# Designing a minibinder against an NC10 four helix bundle protein

The surface the binder covers is mostly helical, with exposed hydrophobic side chains set among charged and polar ones. It belongs to a four helix bundle protein from the unclassified candidate division NC10, and the sequence shown may be one domain of that protein. The binder has 72 residues, forming two helices joined by a loop.

Target sequence: MAFRFERLEIWNLAVDFASHVYEVTEDFPRSEVFGLRSDIRRAGNSVPLNIGEGAGRGSKKDFARFLDIAMGSLYEVVTGMAIALKRRYVTTADYRAIYDEAEILAKKLTRFQATLTPSPKGEA

Starting binder: SVEDAFKHFLRMFSRHLEFDLRTFRREAKKGNLDAEDLKAFLRNVVRTFRREFEILLKQVRDEEEDEEEEEE

This is the structural model for those sequences.
């Protein structure tokens, strides 16, 4: 039996996103192995981890809070990749690919989160 | 709850530390580690702790705000 979060589109996209982060950061210089590379990878991994933890919570309010944490980690990846681009650690193409993935995932996270805490008028 | 926020902090910090330790061990096996690498690794551990600690503090503030709303 698959865990509930494994059926979530946002979780699967977040896992793919985290994997892509590992690919684009693999060739960072040695001086960044415990610096910027680690920071970006940590943030990338936090996205699916927090979605998964939130999905295991008994309340929609708690789930929404973990999605907020996941969203923050997503923005951290984008910021770290922007720094990496300025430092010429990544290509413009890799930066844009991560940025576009992050933007799509952010929109889906926001939409999913809205289903957890719908407007009172929306439920009537 | 505050307890749930603390457990989340422990899980996330532990996972990130495990990833960093695996990286450190791989570099050690290659014979690539020097004193600057150790310093960078340790600074990274401190940064990770601070990040997760700030998330914990936000979750604790959110719990306090929820309790205040319920008391009104």
């Amino acid at each position: 039996m698959a865990f509930r979060f494994e059926r979530l589109e946002i979780w699967n996209l977040a896992v793919d996103f985290a994997s892509h982060v590992y690919e684009v950061t693999e060739d960072f210089p040695r001086s960044e192995v415990f610096g910027l590379r680690s920071d970006i990878r940590r943030a990338g991994n936090s996205v699916p981890l927090n979605i998964g933890e939130g999905a295991g919570r008994g309340s929609k309010k708690d789930f929404a809070r973990f999605l907020d944490i996941a969203m923050g980690s997503l923005y951290e990846v984008v910021t770290g990749m922007a720094i990496a681009l300025k430092r010429r650690y990544v290509t413009t193409a890799d930066y844009r690919a991560i940025y576009d993935e992050a933007e799509i995932l952010a929109k889906k996270l926001t939409r999913f989160q809205a289903t957890l805490t719908p407007s009172p008028k929306g439920e009537a | 709850s505050v307890e749930d926020a603390f457990k989340h902090f422990l899980r996330m910090f532990s996972r990130h530390l495990e990833f960093d330790l695996r990286t450190f061990r791989r570099e050690a096996k290659k014979g690539n580690l020097d004193a600057e690498d150790l310093k960078a690794f340790l600074r990274n551990v401190v940064r990770t702790f601070r990040r997760e600690f700030e998330i914990l503090l936000k979750q604790v503030r959110d719990e306090e705000e929820d309790e205040e709303e319920e008391e009104e």

All structures and effects on binding described here come from prediction, not from laboratory measurement. Each round alters the template, meaning the best design so far. Target residues are always labelled as such, and all others are the binder's.

## The central helices and the binder's loop

Problem 1. Met12, in helix 1, rests against target Ser46 and Leu49. What happens with histidine in place of Met12?

Solution. Predicted affinity falls sharply, and the template stands. The model cannot place the variant reliably. A rigid, polar ring probably suits this patch less well than flexible, nonpolar methionine.

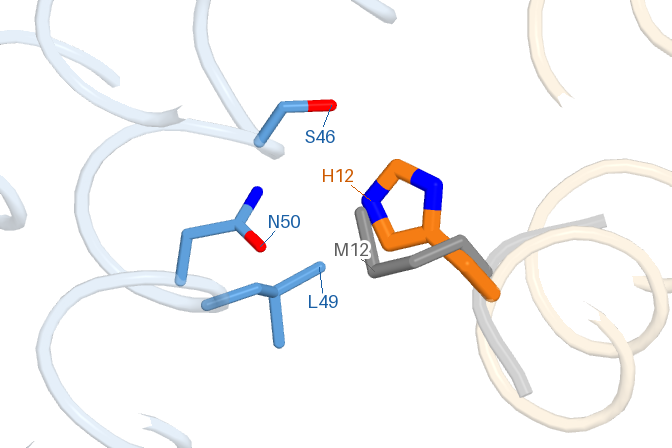
Histidine in place of Met12, laid onto the template's pose near target Ser46, Leu49 and Asn50, with the old side chain gray, the new one orange and target residues blue. Only one of the repeated predictions is pictured each time, with dashes for its possible hydrogen bonds; the discussion ignores those that don't recur across predictions.

Problem 2. Loop residue Asn32 makes a backbone hydrogen bond with target Arg30. What does tyrosine in place of Asn32 do?

Solution. Predicted binding is essentially unchanged, so Asn32 stays. Tyrosine keeps the bond and leans on target Arg30, but the added contact brings no evident benefit.

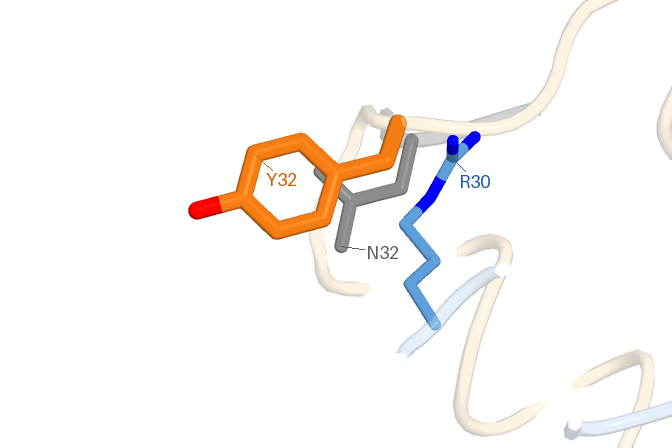
Tyrosine in place of Asn32, beside target Arg30.

Problem 3. His16 lies against target Arg42 and hydrogen-bonds to target Ser46. Arg51, in helix 2, touches target Arg42 despite their like charges and forms a salt bridge with target Glu76. How does a design fare with glutamate in place of His16 and asparagine in place of Arg51?

Solution. It underperforms badly in silico and is discarded. No dependable binding arrangement emerges. Losing polar partners on both helices may be responsible, though neither substitution can be singled out.

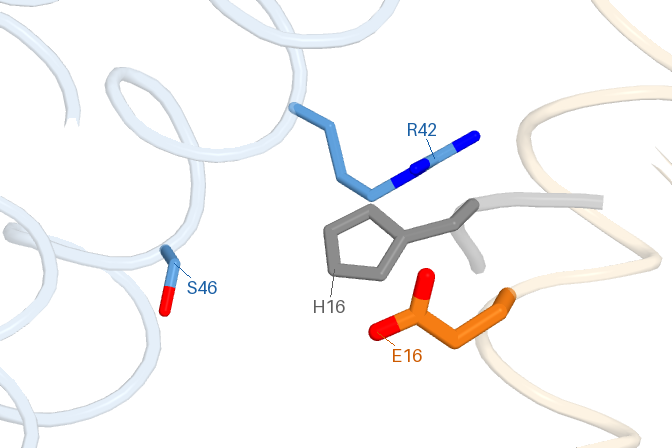
Glutamate in place of His16, with target Arg42 and Ser46.

## Around target Phe34 and Arg65

Problem 4. Asn44, in helix 2, touches target Phe34 and hydrogen-bonds to target Ser38. What follows from alanine in place of Asn44?

Solution. Predicted affinity rises, and this becomes the template. Alanine gives up the hydrogen bond but still meets target Phe34, while His16 now nestles against target Ser46. A small, helix-favoring residue may let the surfaces settle closer.

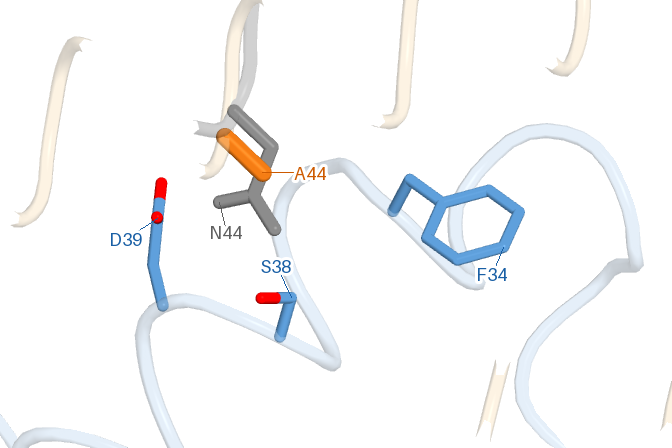
Alanine in place of Asn44, among target Phe34, Ser38 and Asp39.

Problem 5. Arg47, in helix 2, forms a salt bridge with target Asp39 and hydrogen-bonds to the backbone of target Phe34. What is the effect of lysine in place of Arg47?

Solution. Predicted binding is weaker, so arginine stays. Lysine preserves the salt bridge but loses the backbone bond. Arginine's broad guanidinium group can apparently serve both partners, which charge alone does not achieve.

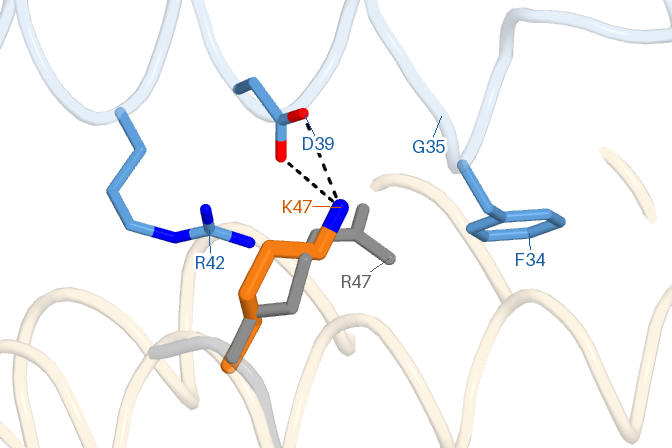
Lysine in place of Arg47, near target Phe34, Gly35, Asp39 and Arg42.

Problem 6. Asp20, in helix 1, hydrogen-bonds to target Ser38. The binder's Asp62, in helix 2, lies against target Arg65 in a salt bridge. What results from leucine in place of Asp20 and tyrosine in place of Asp62?

Solution. The pair is favored by the calculation and enters the template. Leu20 only grazes target Phe34 and Ser38, and Tyr62 lies against target Arg65. Aromatic rings pair well with arginine, and leucine is easier to shield from water than aspartate, so either could account for the gain.

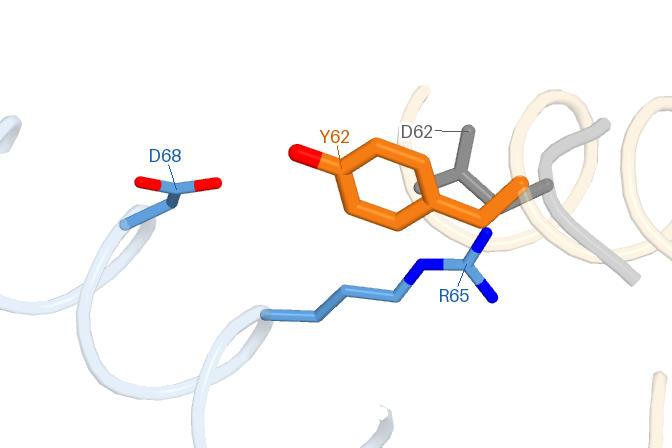
Tyrosine in place of the binder's Asp62, with target Arg65 and Asp68.

Problem 7. Loop residue Leu33 brushes target Arg30 and Phe34, while Phe41, in helix 2, sits against target Phe34. What about glycine in place of Leu33 and leucine in place of Phe41?

Solution. Together they are predicted to destabilize the complex severely, and both are dropped. The variant's position on the target is uncertain. Glycine may loosen the loop, or target Phe34 may need its aromatic neighbor.

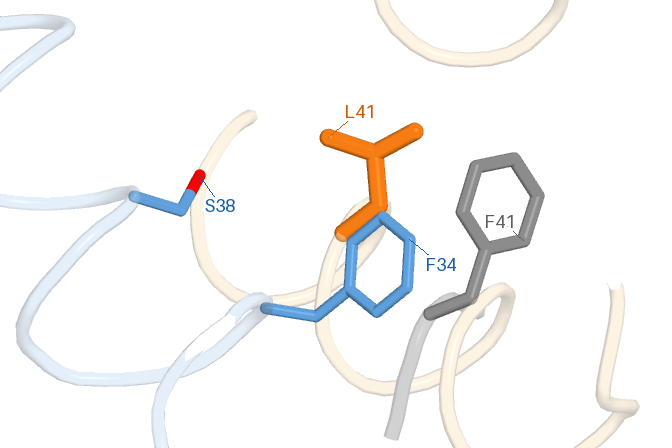
Leucine in place of Phe41, near target Phe34 and Ser38.

## The interface rim and helix 2

Problem 8. Lys29, late in helix 1, has no lasting contact with the target. Does arginine in place of Lys29 matter?

Solution. The calculation finds little difference, and lysine remains. Arginine carries the same charge and likewise finds no steady partner.

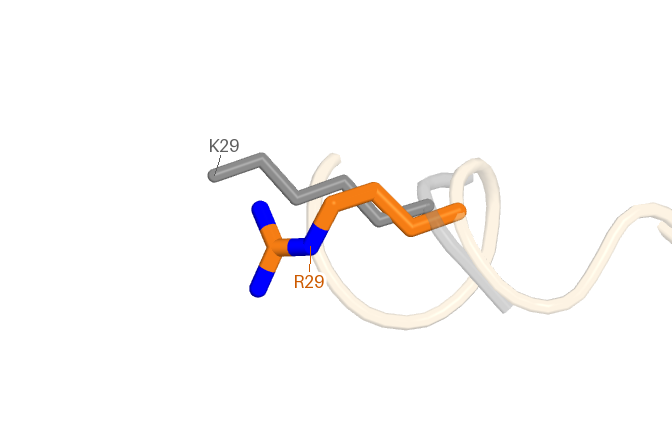
Arginine in place of Lys29, with no target residue near enough to draw.

Problem 9. Arg51 lies against target Arg42 and forms a salt bridge with target Glu76, while Tyr62 contacts target Arg65. How do methionine in place of Arg51 and histidine in place of Tyr62 perform?

Solution. The variant underperforms in silico and is set aside. Both new side chains only skim those partners. The lost salt bridge, the reduced packing or both could explain the decline.

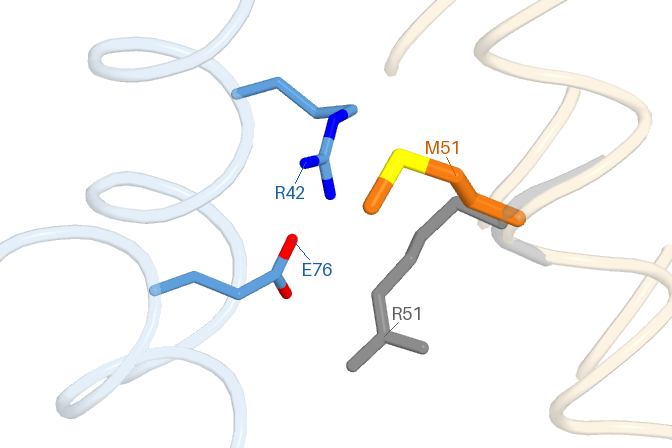
Methionine in place of Arg51, with target Arg42 and Glu76.

Problem 10. Leu33 makes only glancing contact with target Arg30 and Phe34. What does alanine in place of Leu33 do?

Solution. Predicted affinity holds about level, and the template is unchanged. Alanine has no steady target contact, though Leu20 and Asn32 engage target Phe34 and Arg30, respectively, more closely. Leucine's bulk seems dispensable, which points to Leu41 or glycine's flexibility in round 7.

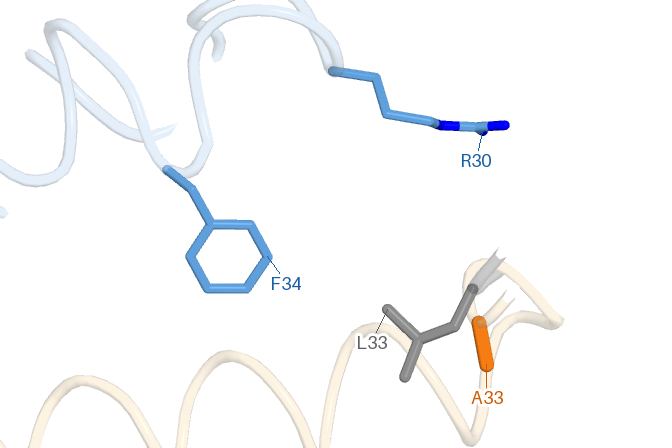
Alanine in place of Leu33, near target Arg30 and Phe34.

Problem 11. Gln59, in helix 2, touches target Ile69. What comes of leucine in place of Gln59?

Solution. Predicted binding is stronger, and Leu59 joins the template. It reaches target Phe66 as well as Ile69, and Glu65 gains a salt bridge with target Arg65. A nonpolar side chain probably matches this hydrophobic patch better than an amide.

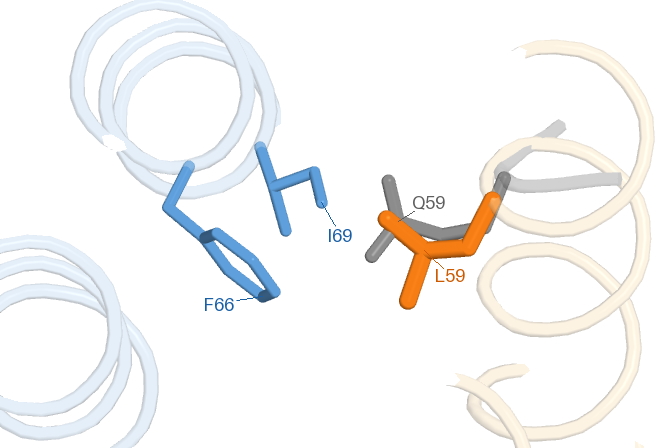
Leucine in place of Gln59, with target Phe66 and Ile69.

Problem 12. Thr23, in helix 1, rests on target Phe34. How does aspartate in place of Thr23 compare?

Solution. It performs about equally in silico, so threonine is retained. Aspartate still touches target Phe34 and adds a salt bridge with target Arg37. The cost of drawing a charge partly out of water may cancel that gain.

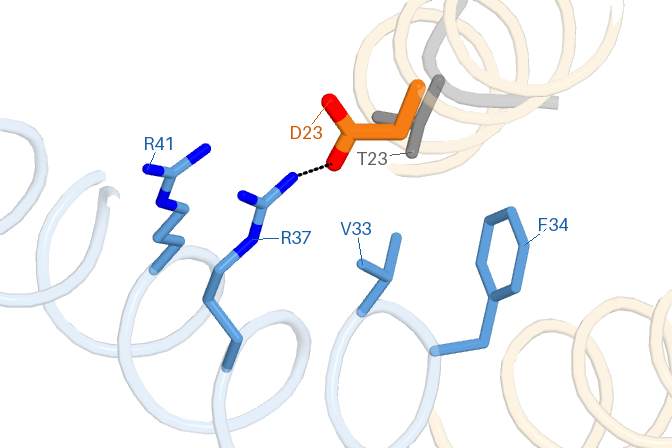
Aspartate in place of Thr23, among target Val33, Phe34, Arg37 and Arg41.

Problem 13. In helix 1, Asp4 now scarcely reaches target Arg57, and Arg26 has no regular partner. What happens with glutamate in place of Asp4 and glutamate in place of Arg26?

Solution. Predicted binding hardly moves, and neither is kept. The longer Glu4 forms a salt bridge with target Arg57, while Glu26 stays unengaged. Exposed charge pairs often add little because water competes for them.

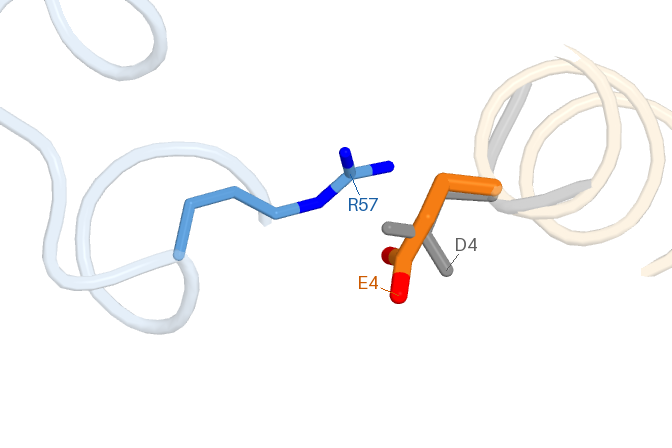
Glutamate in place of Asp4, beside target Arg57.

## Along target Leu49, Ile69 and their neighbors

Problem 14. Met12 still covers target Ser46 and Leu49. What is the effect of arginine in place of Met12?

Solution. The calculation disfavors it, and methionine stays. Arginine touches target Leu49, hydrogen-bonds to target Asn50 and pairs with target Glu53. However, His8 loses its bond to target Asn50, and Phe19 leaves target Asn45. As with histidine, a polar replacement seems a poor trade for methionine's fit.

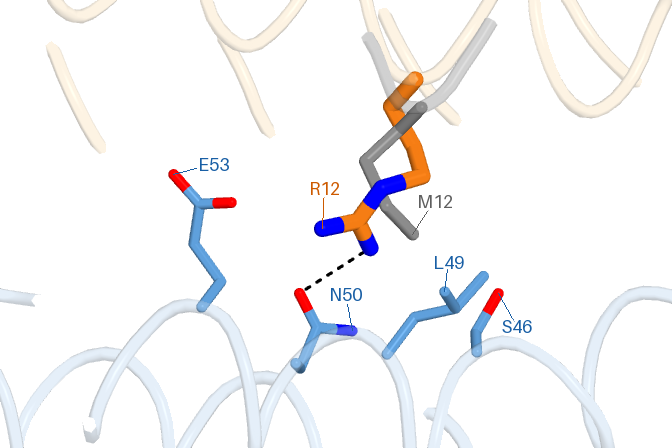
Arginine in place of Met12, with target Ser46, Leu49, Asn50 and Glu53.

Problem 15. Ile55, in helix 2, contacts target Ile69, and Leu59 contacts target Phe66 and Ile69. What follows from tyrosine in place of Ile55 and alanine in place of Leu59?

Solution. Predicted affinity falls steeply, so the template stands. Tyr55 still meets target Ile69, but Ala59 loses touch with the target and Glu65 loses its salt bridge. Uncovering the hydrophobic patch is a plausible cause, although tyrosine's bulk may contribute.

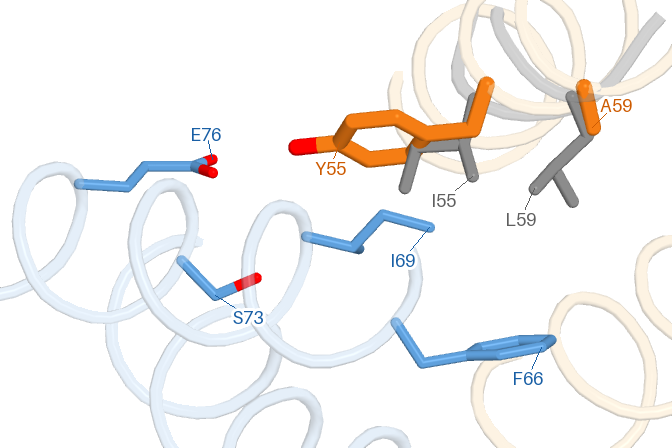
Tyrosine in place of Ile55 and alanine in place of Leu59, near target Phe66, Ile69, Ser73 and Glu76.

Problem 16. Near the end of helix 2, Glu65 forms a salt bridge with target Arg65. Asp66 pairs with target Lys61 and Arg65, close to the like charge of target Asp62. How do aspartate in place of Glu65 and glutamine in place of Asp66 fare?

Solution. They are predicted to destabilize the complex and are not adopted. The shorter Asp65 finds no steady partner, and neutral Gln66 offers hydrogen bonds where there were salt bridges. This basic patch appears to prefer acids that can reach it.

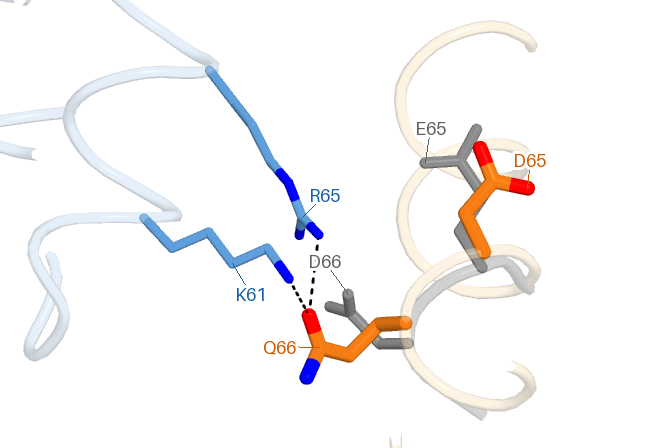
Aspartate in place of Glu65 and glutamine in place of Asp66, with target Lys61 and Arg65.

Problem 17. In helix 1, Arg15 lies against target Leu49 and Phe19 against target Asn45. What results from phenylalanine in place of Arg15 and asparagine in place of Phe19?

Solution. The variant outperforms the template in silico and replaces it. Phe15 spans target Asn45 and Leu49, while Asn19 lightly brushes target Tyr22 and Asn45. Nonpolar cover for target Leu49 may help, but the substitutions' contributions cannot be separated.

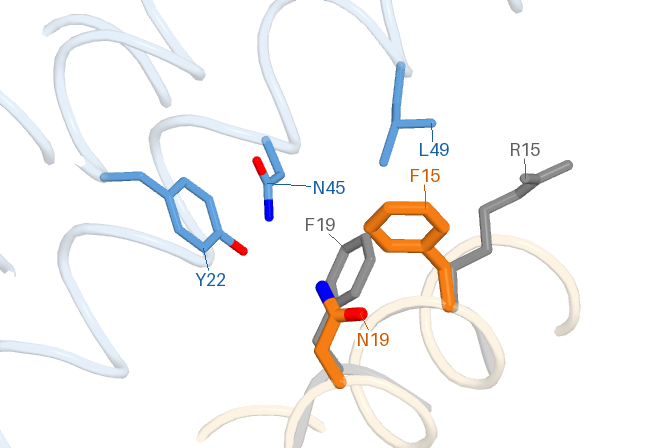
Phenylalanine in place of Arg15 and asparagine in place of Phe19, near target Tyr22, Asn45 and Leu49.

Problem 18. Phe15 now contacts target Asn45 and Leu49. What does isoleucine in place of Phe15 do?

Solution. Predicted affinity is much the same, and Phe15 remains. Isoleucine keeps the contact with target Leu49 but not with target Asn45, suggesting that nonpolar character matters more here than a ring.

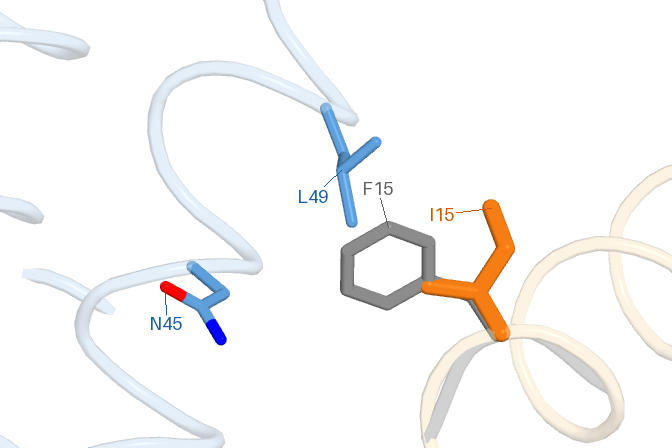
Isoleucine in place of Phe15, with target Asn45 and Leu49.

Problem 19. Ala44 touches target Phe34, and Leu59 touches target Phe66 and Ile69. What about leucine in place of Ala44 and glutamine in place of Leu59?

Solution. Predicted binding is weaker, and both are rejected. Leu44 contacts target Phe34 and Ser38, but Thr23 and Arg47 lose their hold on target Phe34, and Thr48 leaves target Arg42. Gln59 touches only target Phe66. Crowding at position 44 is plausible, yet undoing round 11 might alone explain the decline.

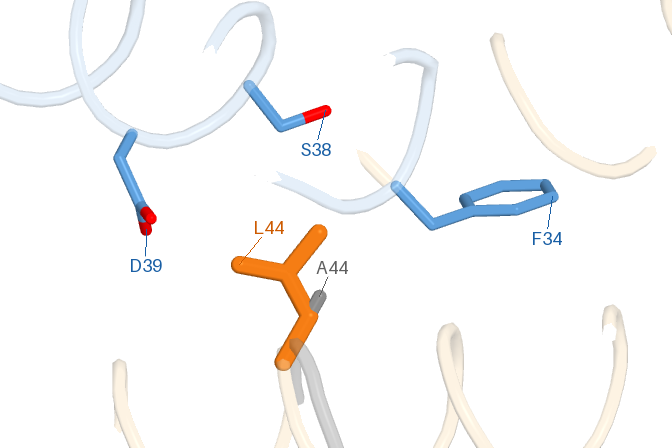
Leucine in place of Ala44, among target Phe34, Ser38 and Asp39.

## The whole interface

The best design is the template from round 17, carrying Phe15, Asn19, Leu20, Ala44, Leu59 and Tyr62. Its predicted binding is far stronger than the starting binder's, and its interface is modelled with confidence.

Final binder: SVEDAFKHFLRMFSFHLENLLRTFRREAKKGNLDAEDLKAFLRAVVRTFRREFEILLKLVRYEEEDEEEEEE

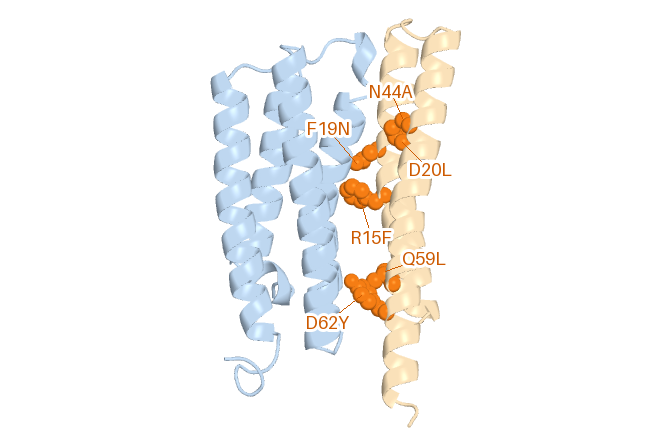
The final complex, with the target pale blue, the binder pale orange and the side chains that differ from the start as orange spheres.

## What this target wants from a binder

The predictions favor nonpolar cover for the target's exposed hydrophobic residues. Target Leu49 takes Met12 and either phenylalanine or isoleucine at position 15. Target Ile69 takes Ile55 and Leu59, with the latter also reaching target Phe66. Target Phe34 is surrounded by Thr23, Phe24, Phe41 and a small residue, alanine, at position 44.

Among polar contacts, the calculations favor Arg47, which reaches both target Asp39 and the backbone of target Phe34. Evidence from paired substitutions also supports keeping His16 by target Ser46, Arg51 by target Glu76, Tyr62 against target Arg65, and Glu65 and Asp66 at the target's basic patch.

The predictions argue against histidine or arginine at position 12, lysine at 47 and glutamine at 59. Less certainly, they discourage alanine at 59, bulk at 44 and loss of the ring at 41. Extra salt bridges at the rim, from positions 4 or 23, bring no clear predicted gain.